The starting design is an 88-residue minibinder set against the tRNA methyltransferase TrmO, or possibly one domain of it. All structures and binding effects described here come from computation rather than measurement.

Target sequence: MELKEIGKINVEGEEMFLQINKEYIRGIQGLGDFSHIDVLWWFDKCDNNESRRVIEVKKPYKKAPERLGIFSTRSPERPNPIALSITEITHIDYDNGRIYITYIDAMNNSSIVDIKPYTPSIERVEKPNVPKWCSHWPVSYEKAGDFDWENEFLF

Starting design: MSRRSSSSFSFFESEKGRRLYKRIVKSIGDSESFREIERRFRELAEESGFSEEEVEEGIFALRAYYFYRRRGIHPDEYSLWVFRKYLS

This is the structural model for those sequences.
Amino acid sequence: MELKEIGKINVEGEEMFLQINKEYIRGIQGLGDFSHIDVLWWFDKCDNNESRRVIEVKKPYKKAPERLGIFSTRSPERPNPIALSITEITHIDYDNGRIYITYIDAMNNSSIVDIKPYTPSIERVEKPNVPKWCSHWPVSYEKAGDFDWENEFLF
Amino acid sequence: MSRRSSSSFSFFESEKGRRLYKRIVKSIGDSESFREIERRFRELAEESGFSEEEVEEGIFALRAYYFYRRRGIHPDEYSLWVFRKYLS
Repeated sequence: MELKEIGKINVEGEEMFLQINKEYIRGIQGLGDFSHIDVLWWFDKCDNNESRRVIEVKKPYKKAPERLGIFSTRSPERPNPIALSITEITHIDYDNGRIYITYIDAMNNSSIVDIKPYTPSIERVEKPNVPKWCSHWPVSYEKAGDFDWENEFLF
Repeated sequence: MSRRSSSSFSFFESEKGRRLYKRIVKSIGDSESFREIERRFRELAEESGFSEEEVEEGIFALRAYYFYRRRGIHPDEYSLWVFRKYLS
């Protein structure tokens, strides 16, 4: 199985954009009509043997069980260090293949694996069931910034 | 013998790096822009002998903290992991 880098995440100060590689720029046609996109990108600092061997974590959240399997978390230390981020497009420079966005939790120059439009029909589950240890988490992306994540992750 | 991956967040592996990060976070002014915070951090980190890669690691964490606390934007997978692993 082989992945192709389609671009790089650019973060400079507070400005953020996705730079699409020249050979893939035509692939963003029509993307600007969506407000939100999914970005799959690479956790470069976790692309090493030690991090990629992690399959269990100890109590990653305040109310979590003492151990969780890695796939029940969003930790970057995992077999394939793939990030999945939702972000909002502010505008697209089609000539230069740049997708300007509001925020992505990435280091500058992180590799982009793929981009998909956010579509409610397949991504929004109105009444999901979650374990009790995260049932108090915010119910939407827009509300998550007001939650006390510092206390929840014990940082 | 303790061996750490050279591809981890080396800035935060050091006590000096963690202390510098915490010093900057505690000194953030109410009206201070991220550009000003970044400039202060970069100067101090370079004076302390951190590599450019290590400086960028610190700036990543500072940016995530700033957006979370000053802009109300959810810290996500990477920054939450950094905060928990190194700063808890």

The binder sits mainly on target loops, using helices 3 and 4 and the loop between them. Helix 3 runs past the target's Lys45, Met107 and Glu14 to Trp149. Helix 4 meets the target's Trp41, Phe43, Arg74 and Asp105, then its C-terminal Phe153 and Phe155. Each round mutates the parent, the best binder so far.

## Round 1: positions 66 and 74

The mutations are tyrosine 66 to tryptophan and histidine 74 to phenylalanine. Tyr66 grazes the target's Glu14, and His74 rests against its Ala144 and Trp149.

Predicted engagement of the target intensifies, and this variant becomes the parent. Trp66 lies more fully against Glu14, while Phe74 keeps the histidine's partners. The broader ring at 66 or the less polar one at 74 may bury more hydrophobic surface.

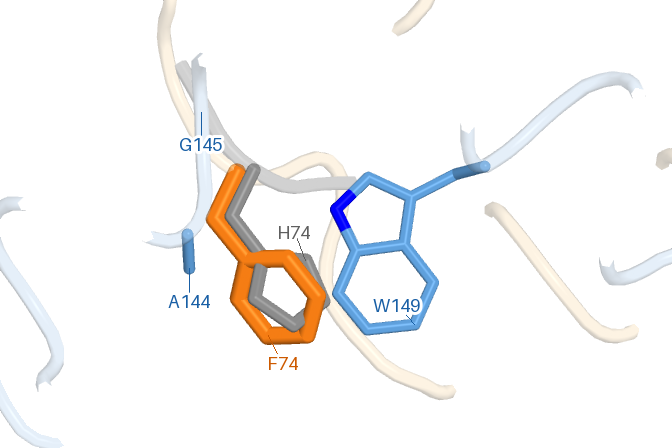
Histidine 74 to phenylalanine beside target Ala144, Gly145 and Trp149, with the old side chain gray, the new one orange and target residues blue. These views use one predicted model apiece and draw its polar contacts as dashes; only those that persist from model to model count as bonds in the text.

## Round 2: positions 76 and 87

This round changes aspartate 76 to glutamate and leucine 87 to proline. Asp76 lies against the target's like-charged Asp105, and Leu87 brushes its Phe155.

Calculations indicate that the pair strongly disfavors complex formation, so the parent stays. Glu76 reaches the target's Ser85 and Tyr103 but remains near Asp105, and Pro87 has no lasting contact. Repulsion probably persists, and proline may disrupt the end of helix 4.

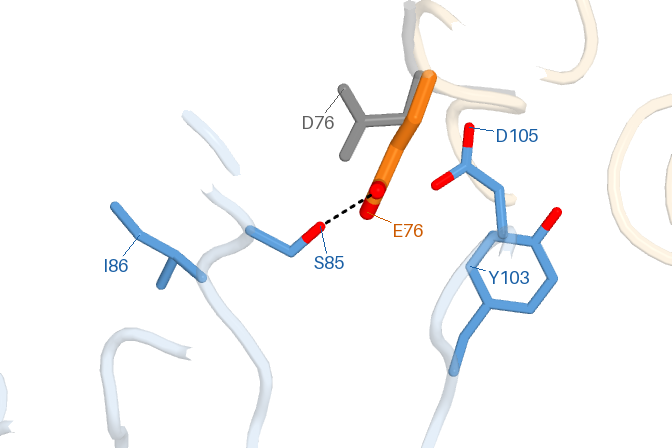
Aspartate 76 to glutamate, with target Ser85, Tyr103 and Asp105.

## Round 3: positions 67 and 73

Here the changes are phenylalanine 67 to tryptophan and isoleucine 73 to asparagine. Both original residues touch the target's Tyr103, and Phe67 also meets its Glu14.

The pair is expected to weaken binding greatly and is dropped. Trp67 keeps only Tyr103, while Asn73 leaves it for backbone hydrogen bonds with the target's Gly145 and Trp149. The binder's Tyr68 loses its hold on the target's Phe147 and Trp149, suggesting that the rearrangement costs more than it returns.

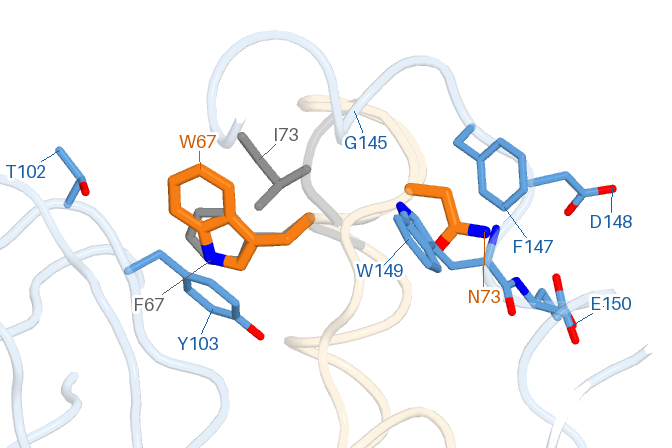
Isoleucine 73 to asparagine and phenylalanine 67 to tryptophan near target Tyr103, Gly145 and Trp149, with the old binder laid onto the new pose.

## Round 4: positions 65 and 77

The mutations are tyrosine 65 to leucine and glutamate 77 to phenylalanine. Tyr65 has no stable target contact, and the binder's Glu77 lies along the target's Arg74.

The predicted outcome is a gain in binding, and both mutations carry forward. Leu65 finds the target's Phe155, while Phe77 keeps Arg74 and adds the target's Trp137 and Phe153. Both extend nonpolar contact with aromatic side chains, so either could be responsible.

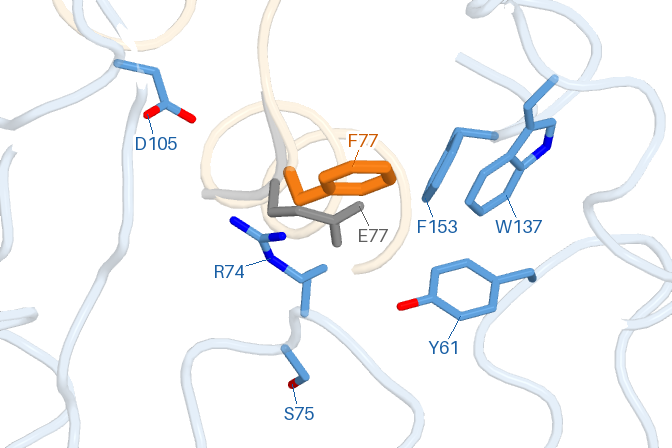
Glutamate 77 to phenylalanine among target Arg74, Trp137 and Phe153.

## Round 5: positions 5 and 87

This variant changes serine 5 to isoleucine and leucine 87 to tryptophan. Ser5 skims the target's Glu50, and Leu87 its Leu154 and Phe155.

In a word, the prediction is worse, and the parent stands. Ile5 finds no regular partner. Trp87 settles on the target's Phe155 as the binder's Tyr68 loses it, so the large ring may merely displace an existing contact.

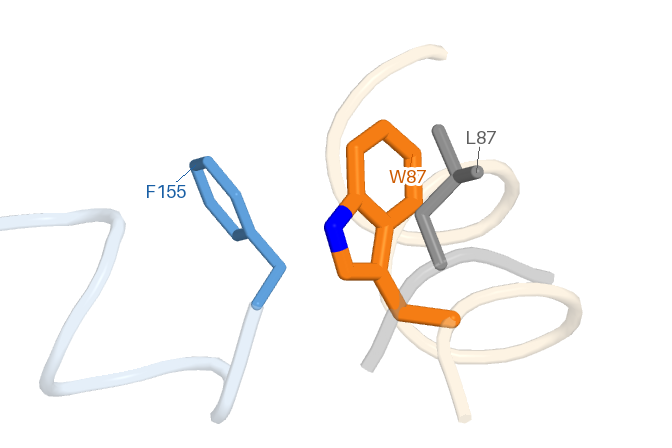
Leucine 87 to tryptophan beside target Phe155.

## Round 6: positions 34 and 87

The changes are phenylalanine 34 to methionine and leucine 87 to valine. Phe34 covers the target's Gly13 and Glu14, while Leu87 lightly touches its Leu154 and Phe155.

Modelled engagement persists essentially unchanged, and the parent is kept. Met34 covers the same residues and adds a hydrogen bond from its backbone to Glu14, while Val87 still grazes Phe155. Both positions seem to tolerate another hydrophobic side chain.

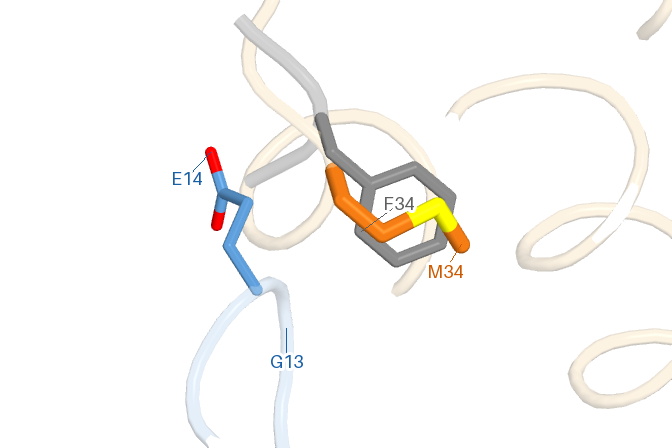
Phenylalanine 34 to methionine against target Gly13 and Glu14.

## Round 7: positions 34 and 68

The mutations are phenylalanine 34 to leucine and tyrosine 68 to glutamate. Phe34 rests on the target's Gly13 and Glu14. Tyr68 hydrogen-bonds to the target backbone at Phe147 and Trp149 and contacts Trp149, Glu150 and Phe155.

Calculations show complex formation strongly disfavored, so neither is kept. Leu34 retains its partners, but Glu68 holds none. Position 68 is the likelier cause, since it trades a well-seated ring for a negative charge beside an acidic target segment.

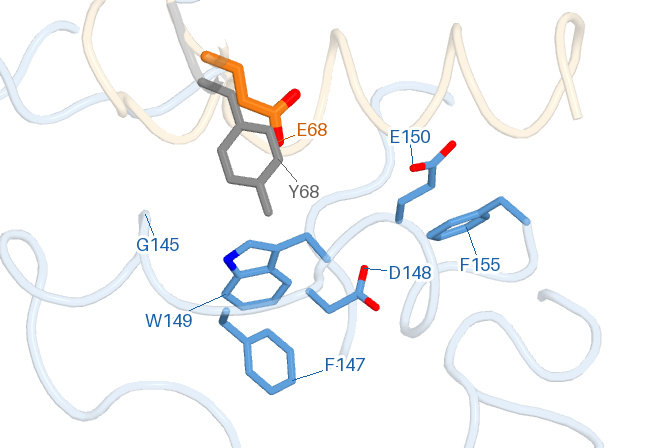
Tyrosine 68 to glutamate, with target Phe147, Trp149, Glu150 and Phe155.

## Round 8: positions 81 and 84

This round changes tryptophan 81 to lysine and arginine 84 to tyrosine. Trp81 lies on the target's Pro76 and Glu77. Arg84 hydrogen-bonds to the target backbone at Lys59 and Pro60 and touches Pro60 and Phe153.

Binding is expected to weaken sharply, and the parent remains. Lys81 keeps only Pro76, forming no salt bridge with the target's Glu77, and Tyr84 loses the hydrogen bond to Pro60. Tryptophan's flat face, arginine's multiple donors, or both probably matter here.

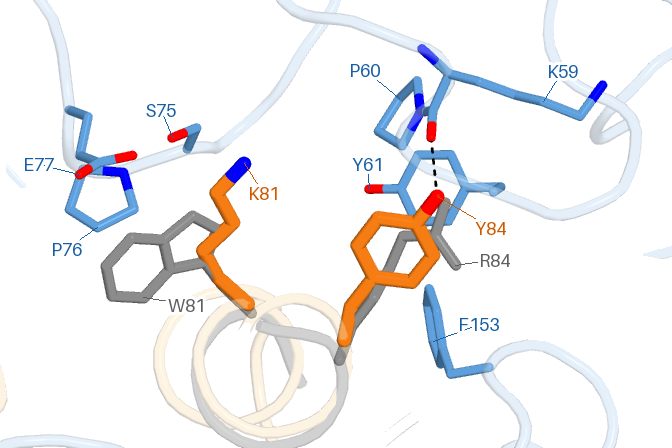
Arginine 84 to tyrosine and tryptophan 81 to lysine, with target Lys59, Pro60, Pro76, Glu77 and Phe153.

## Round 9: positions 5 and 68

The changes are serine 5 to asparagine and tyrosine 68 to phenylalanine. Ser5 grazes the target's Glu50, while Tyr68 contacts its Trp149, Glu150 and Phe155 and hydrogen-bonds to its backbone.

The computed outcome is no real change in binding, so the parent stays. Asn5 makes no lasting contact. Phe68 gives up the hydrogen bonds and Phe155 but stays on Trp149 and Glu150, suggesting that the ring matters more than the hydroxyl.

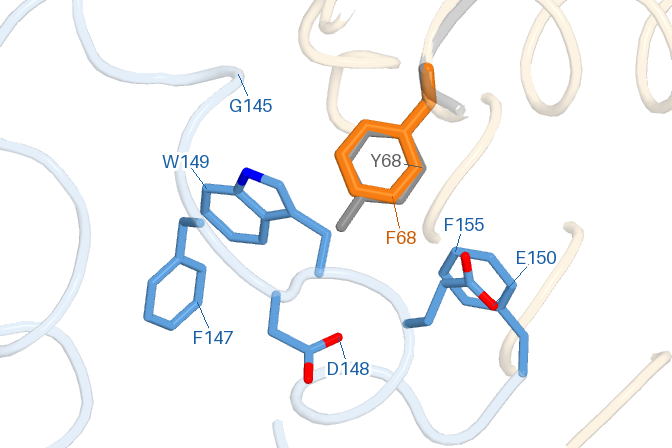
Tyrosine 68 to phenylalanine near target Phe147, Trp149, Glu150 and Phe155.

## Round 10: positions 66 and 80

The mutations are tryptophan 66 to lysine and leucine 80 to tryptophan. Trp66 leans on the target's Glu14, and Leu80 sits among its Trp149, Phe153 and Phe155.

The prediction, in brief, is far worse, and the variant is discarded. Lys66 leaves Glu14 despite their opposite charges. Trp80 adds the target's Glu150, but the binder's Leu65 and Tyr68 lose Phe155. Crowding at 80 and the missing ring at 66 are both plausible causes.

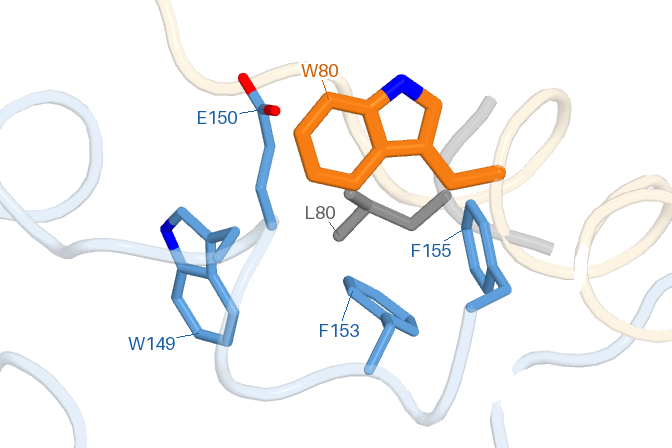
Leucine 80 to tryptophan among target Trp149, Glu150, Phe153 and Phe155.

## Round 11: positions 5 and 68

This variant combines serine 5 to arginine with tyrosine 68 to phenylalanine. Ser5 is just within reach of the target's Glu50, and Tyr68 meets its Phe147 backbone, Trp149, Glu150 and Phe155.

Predicted engagement holds about level, leaving the parent in place. Arg5 only brushes Glu50, without a salt bridge. Phe68 keeps Trp149, Glu150 and Phe155, again implying that the hydroxyl is dispensable.

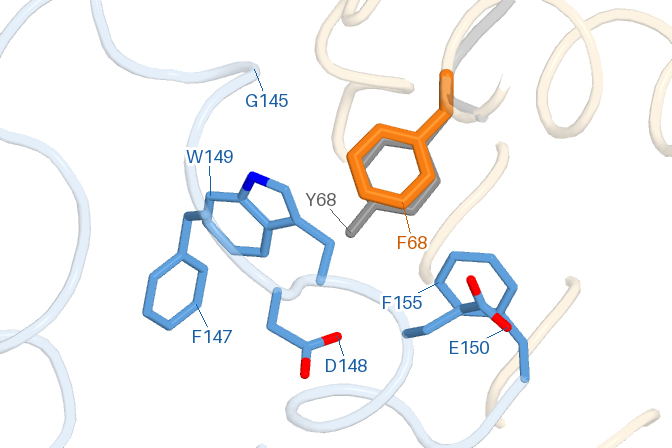
Tyrosine 68 to phenylalanine, with target Phe147, Trp149, Glu150 and Phe155.

## Round 12: positions 74 and 77

Phenylalanine 74 to histidine and phenylalanine 77 to glutamate restore the starting residues. Phe74 touches the target's Ala144 and Trp149, and Phe77 its Arg74, Trp137 and Phe153.

Calculations indicate that the reversal strongly disfavors the complex, so both phenylalanines stay. His74 keeps the same neighbors. The binder's Glu77 forms a salt bridge with the target's Arg74 but abandons Trp137 and Phe153. Aromatic burial may be worth more than that ion pair, though position 74 could share the blame.

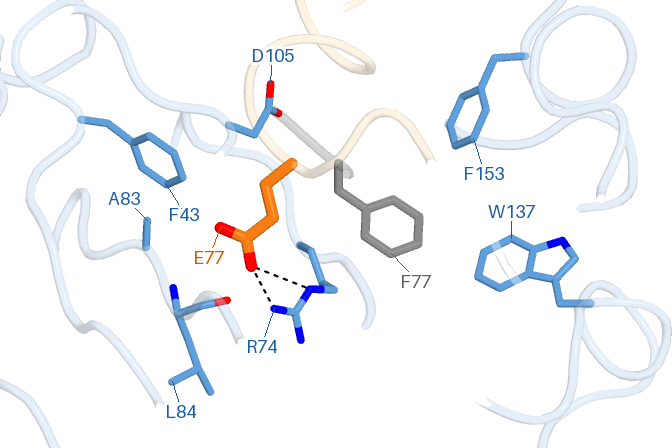
Phenylalanine 77 to glutamate, with target Phe43, Arg74, Trp137 and Phe153.

## Round 13: positions 69 and 80

The mutations are arginine 69 to serine and leucine 80 to glutamine. Arg69 forms a salt bridge with the target's Glu150, and Leu80 contacts its Trp149, Phe153 and Phe155.

The pair is expected to weaken binding and is not retained. Ser69 loses the salt bridge, and Gln80 loses Trp149. Removing the charge pair and placing an amide among aromatic rings could each contribute.

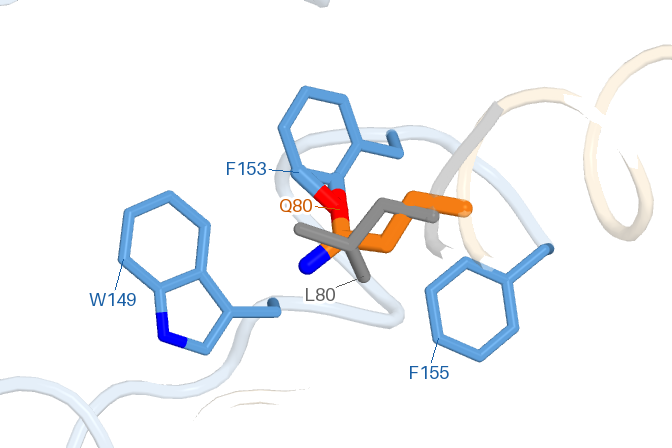
Leucine 80 to glutamine beside target Trp149, Phe153 and Phe155.

## Round 14: positions 78 and 79

The changes are tyrosine 78 to methionine and serine 79 to arginine. Tyr78 sits against the target's Trp41, Phe43, Pro76 and Asp105, and both binder residues hydrogen-bond to Asp105 through their backbones.

The predicted outcome is a large loss of binding, so the parent continues. Met78 keeps the hydrophobic neighbors and Arg79 touches Asp105, but both backbone hydrogen bonds disappear and no salt bridge to Asp105 replaces them. The start of helix 4 probably needs a precise fit over this aspartate.

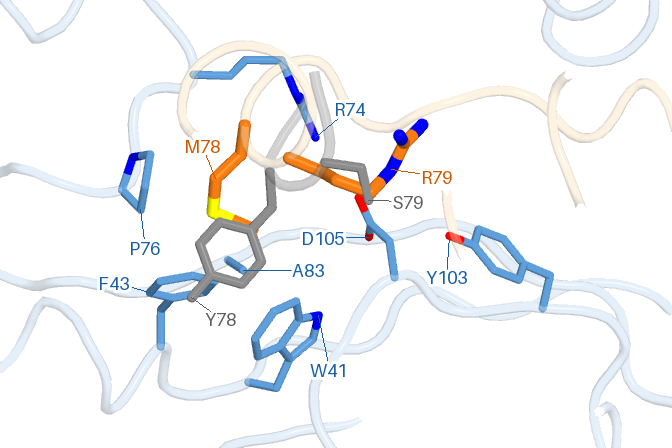
Tyrosine 78 to methionine and serine 79 to arginine, with target Trp41, Phe43, Pro76 and Asp105.

## Round 15: positions 9 and 75

This round changes phenylalanine 9 to glutamine and proline 75 to serine. Phe9 lies on the target's Lys45 and Met107. Pro75 touches the target's Trp149, and its backbone hydrogen-bonds to the target's Tyr103.

Put briefly, the forecast is much worse, and the parent is unchanged. The binder shifts, with Gln9 disengaging and Ser75 moving to the target's Tyr103, Ile104 and Asp105. Losing a hydrophobic anchor or the proline's rigidity could explain the movement.

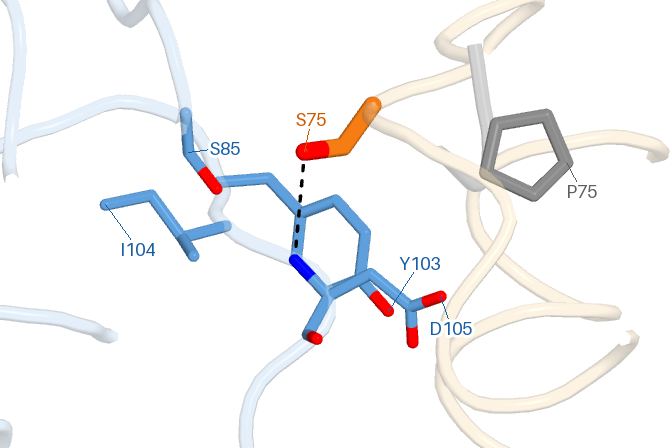
Proline 75 to serine near target Tyr103, Ile104 and Asp105, with the old binder laid onto the new pose.

## Round 16: positions 63 and 77

The mutations are arginine 63 to lysine and phenylalanine 77 to isoleucine. Arg63 touches the target's Val11 and hydrogen-bonds to its Gly13 backbone. Phe77 contacts the target's Arg74, Trp137 and Phe153.

Modelled engagement wanes markedly, and neither carries forward. Lys63 bonds to the Val11 backbone instead, and the binder's Phe34 and Trp66 lose the target's Glu14. Ile77 reaches only Arg74. Preserving charge and hydrophobicity apparently falls short when the shapes change.

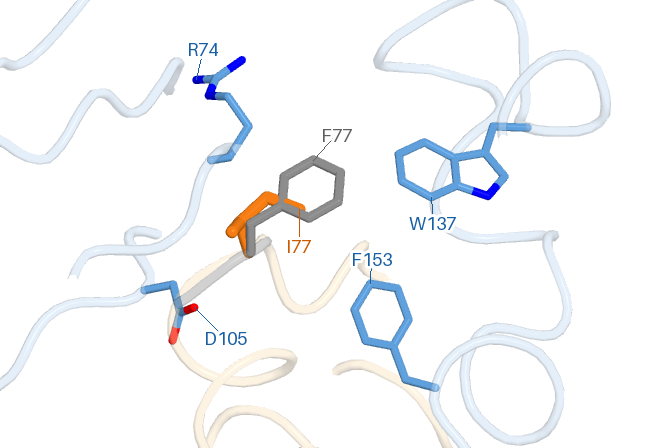
Phenylalanine 77 to isoleucine, with target Arg74, Trp137 and Phe153.

## Round 17: positions 60 and 87

The changes are phenylalanine 60 to leucine and leucine 87 to arginine. Phe60 spans the target's Asp105, Ala106 and Met107, while Leu87 skims its Leu154 and Phe155.

Calculations find complex formation heavily disfavored, and the parent holds. Leu60 no longer reaches Asp105. Arg87 gains a salt bridge with the target's Glu150, but the binder's Leu65 and Tyr68 lose Phe155. Reduced coverage at 60 or a disturbed aromatic patch may outweigh the new charge pair.

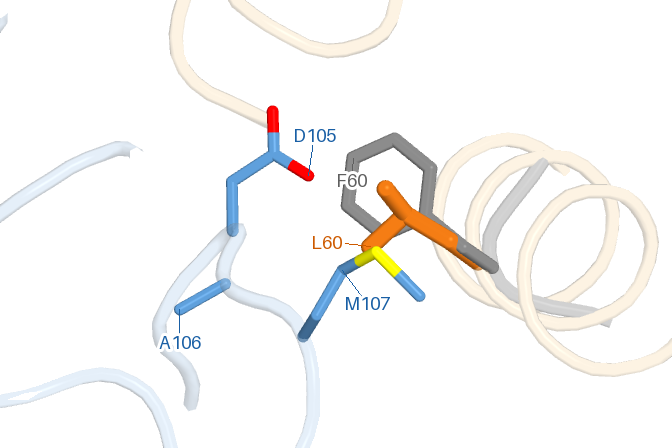
Phenylalanine 60 to leucine over target Asp105, Ala106 and Met107.

## Round 18: positions 72 and 76

The mutations are glycine 72 to serine and aspartate 76 to glycine. Gly72 grazes the target's Gly145, and Asp76 presses against its like-charged Asp105.

The pair is expected to improve binding and becomes the parent. Ser72 only lightly touches the target's Gly145 and Asp146. Gly76 hardly contacts Asp105, which now takes a hydrogen bond from the backbone of the binder's Phe77. Relief of repulsion is the likelier explanation, consistent with glutamate's showing in round 2, though neither mutation is tested alone.

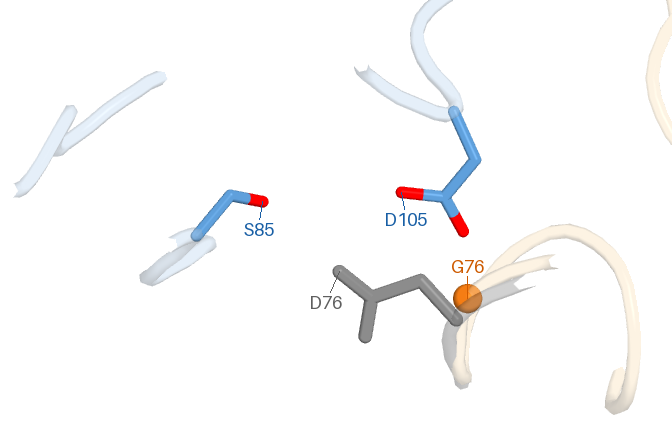
Aspartate 76 to glycine near target Ser85 and Asp105.

## The resulting design

The round 18 variant is the best overall, predicted to bind far better than the start and with a confidently modelled interface. It carries Leu65, Trp66, Ser72, Phe74, Gly76 and Phe77.

Final sequence: MSRRSSSSFSFFESEKGRRLYKRIVKSIGDSESFREIERRFRELAEESGFSEEEVEEGIFALRALWFYRRRSIFPGFYSLWVFRKYLS

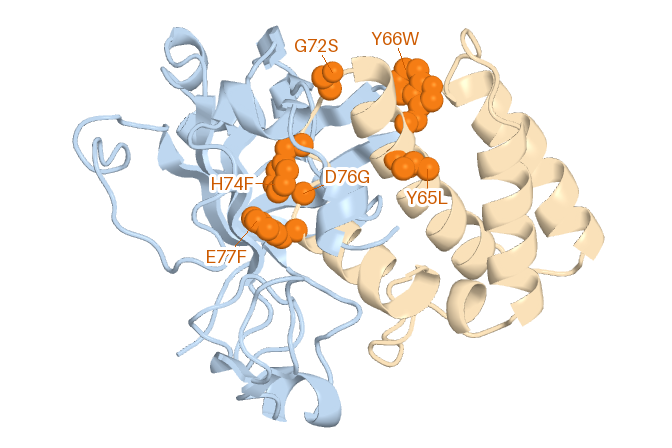
The whole final complex, with the target pale blue, the binder pale orange and side chains that differ from the start as orange spheres.

## What this target wants

Because mutations come in pairs, individual preferences remain inferences. The predictions favor nonpolar coverage of the target's Trp137, Trp149, Phe153 and Phe155, using binder phenylalanines at 74 and 77, leucines at 65 and 80, and tyrosine or phenylalanine at 68. Around the target's Asp105, they favor backbone hydrogen bonds from binder positions 77 to 79, with Pro75, Tyr78 and Ser79 retained and a small, uncharged residue at 76.

Elsewhere on the binder, they favor keeping rings at 9, 60, 66, 67 and 81, Ile73 against the target's Tyr103, Arg63 and Arg84 for bonding to the target backbone, and Arg69 opposite the target's Glu150. Binder positions 5 and 34 appear more forgiving.

The predictions disfavor acidic side chains at binder positions 68, 76 and 77, extra bulk at 80, and proline or large residues at 87. They also caution against giving up a well-seated ring for a possible salt bridge.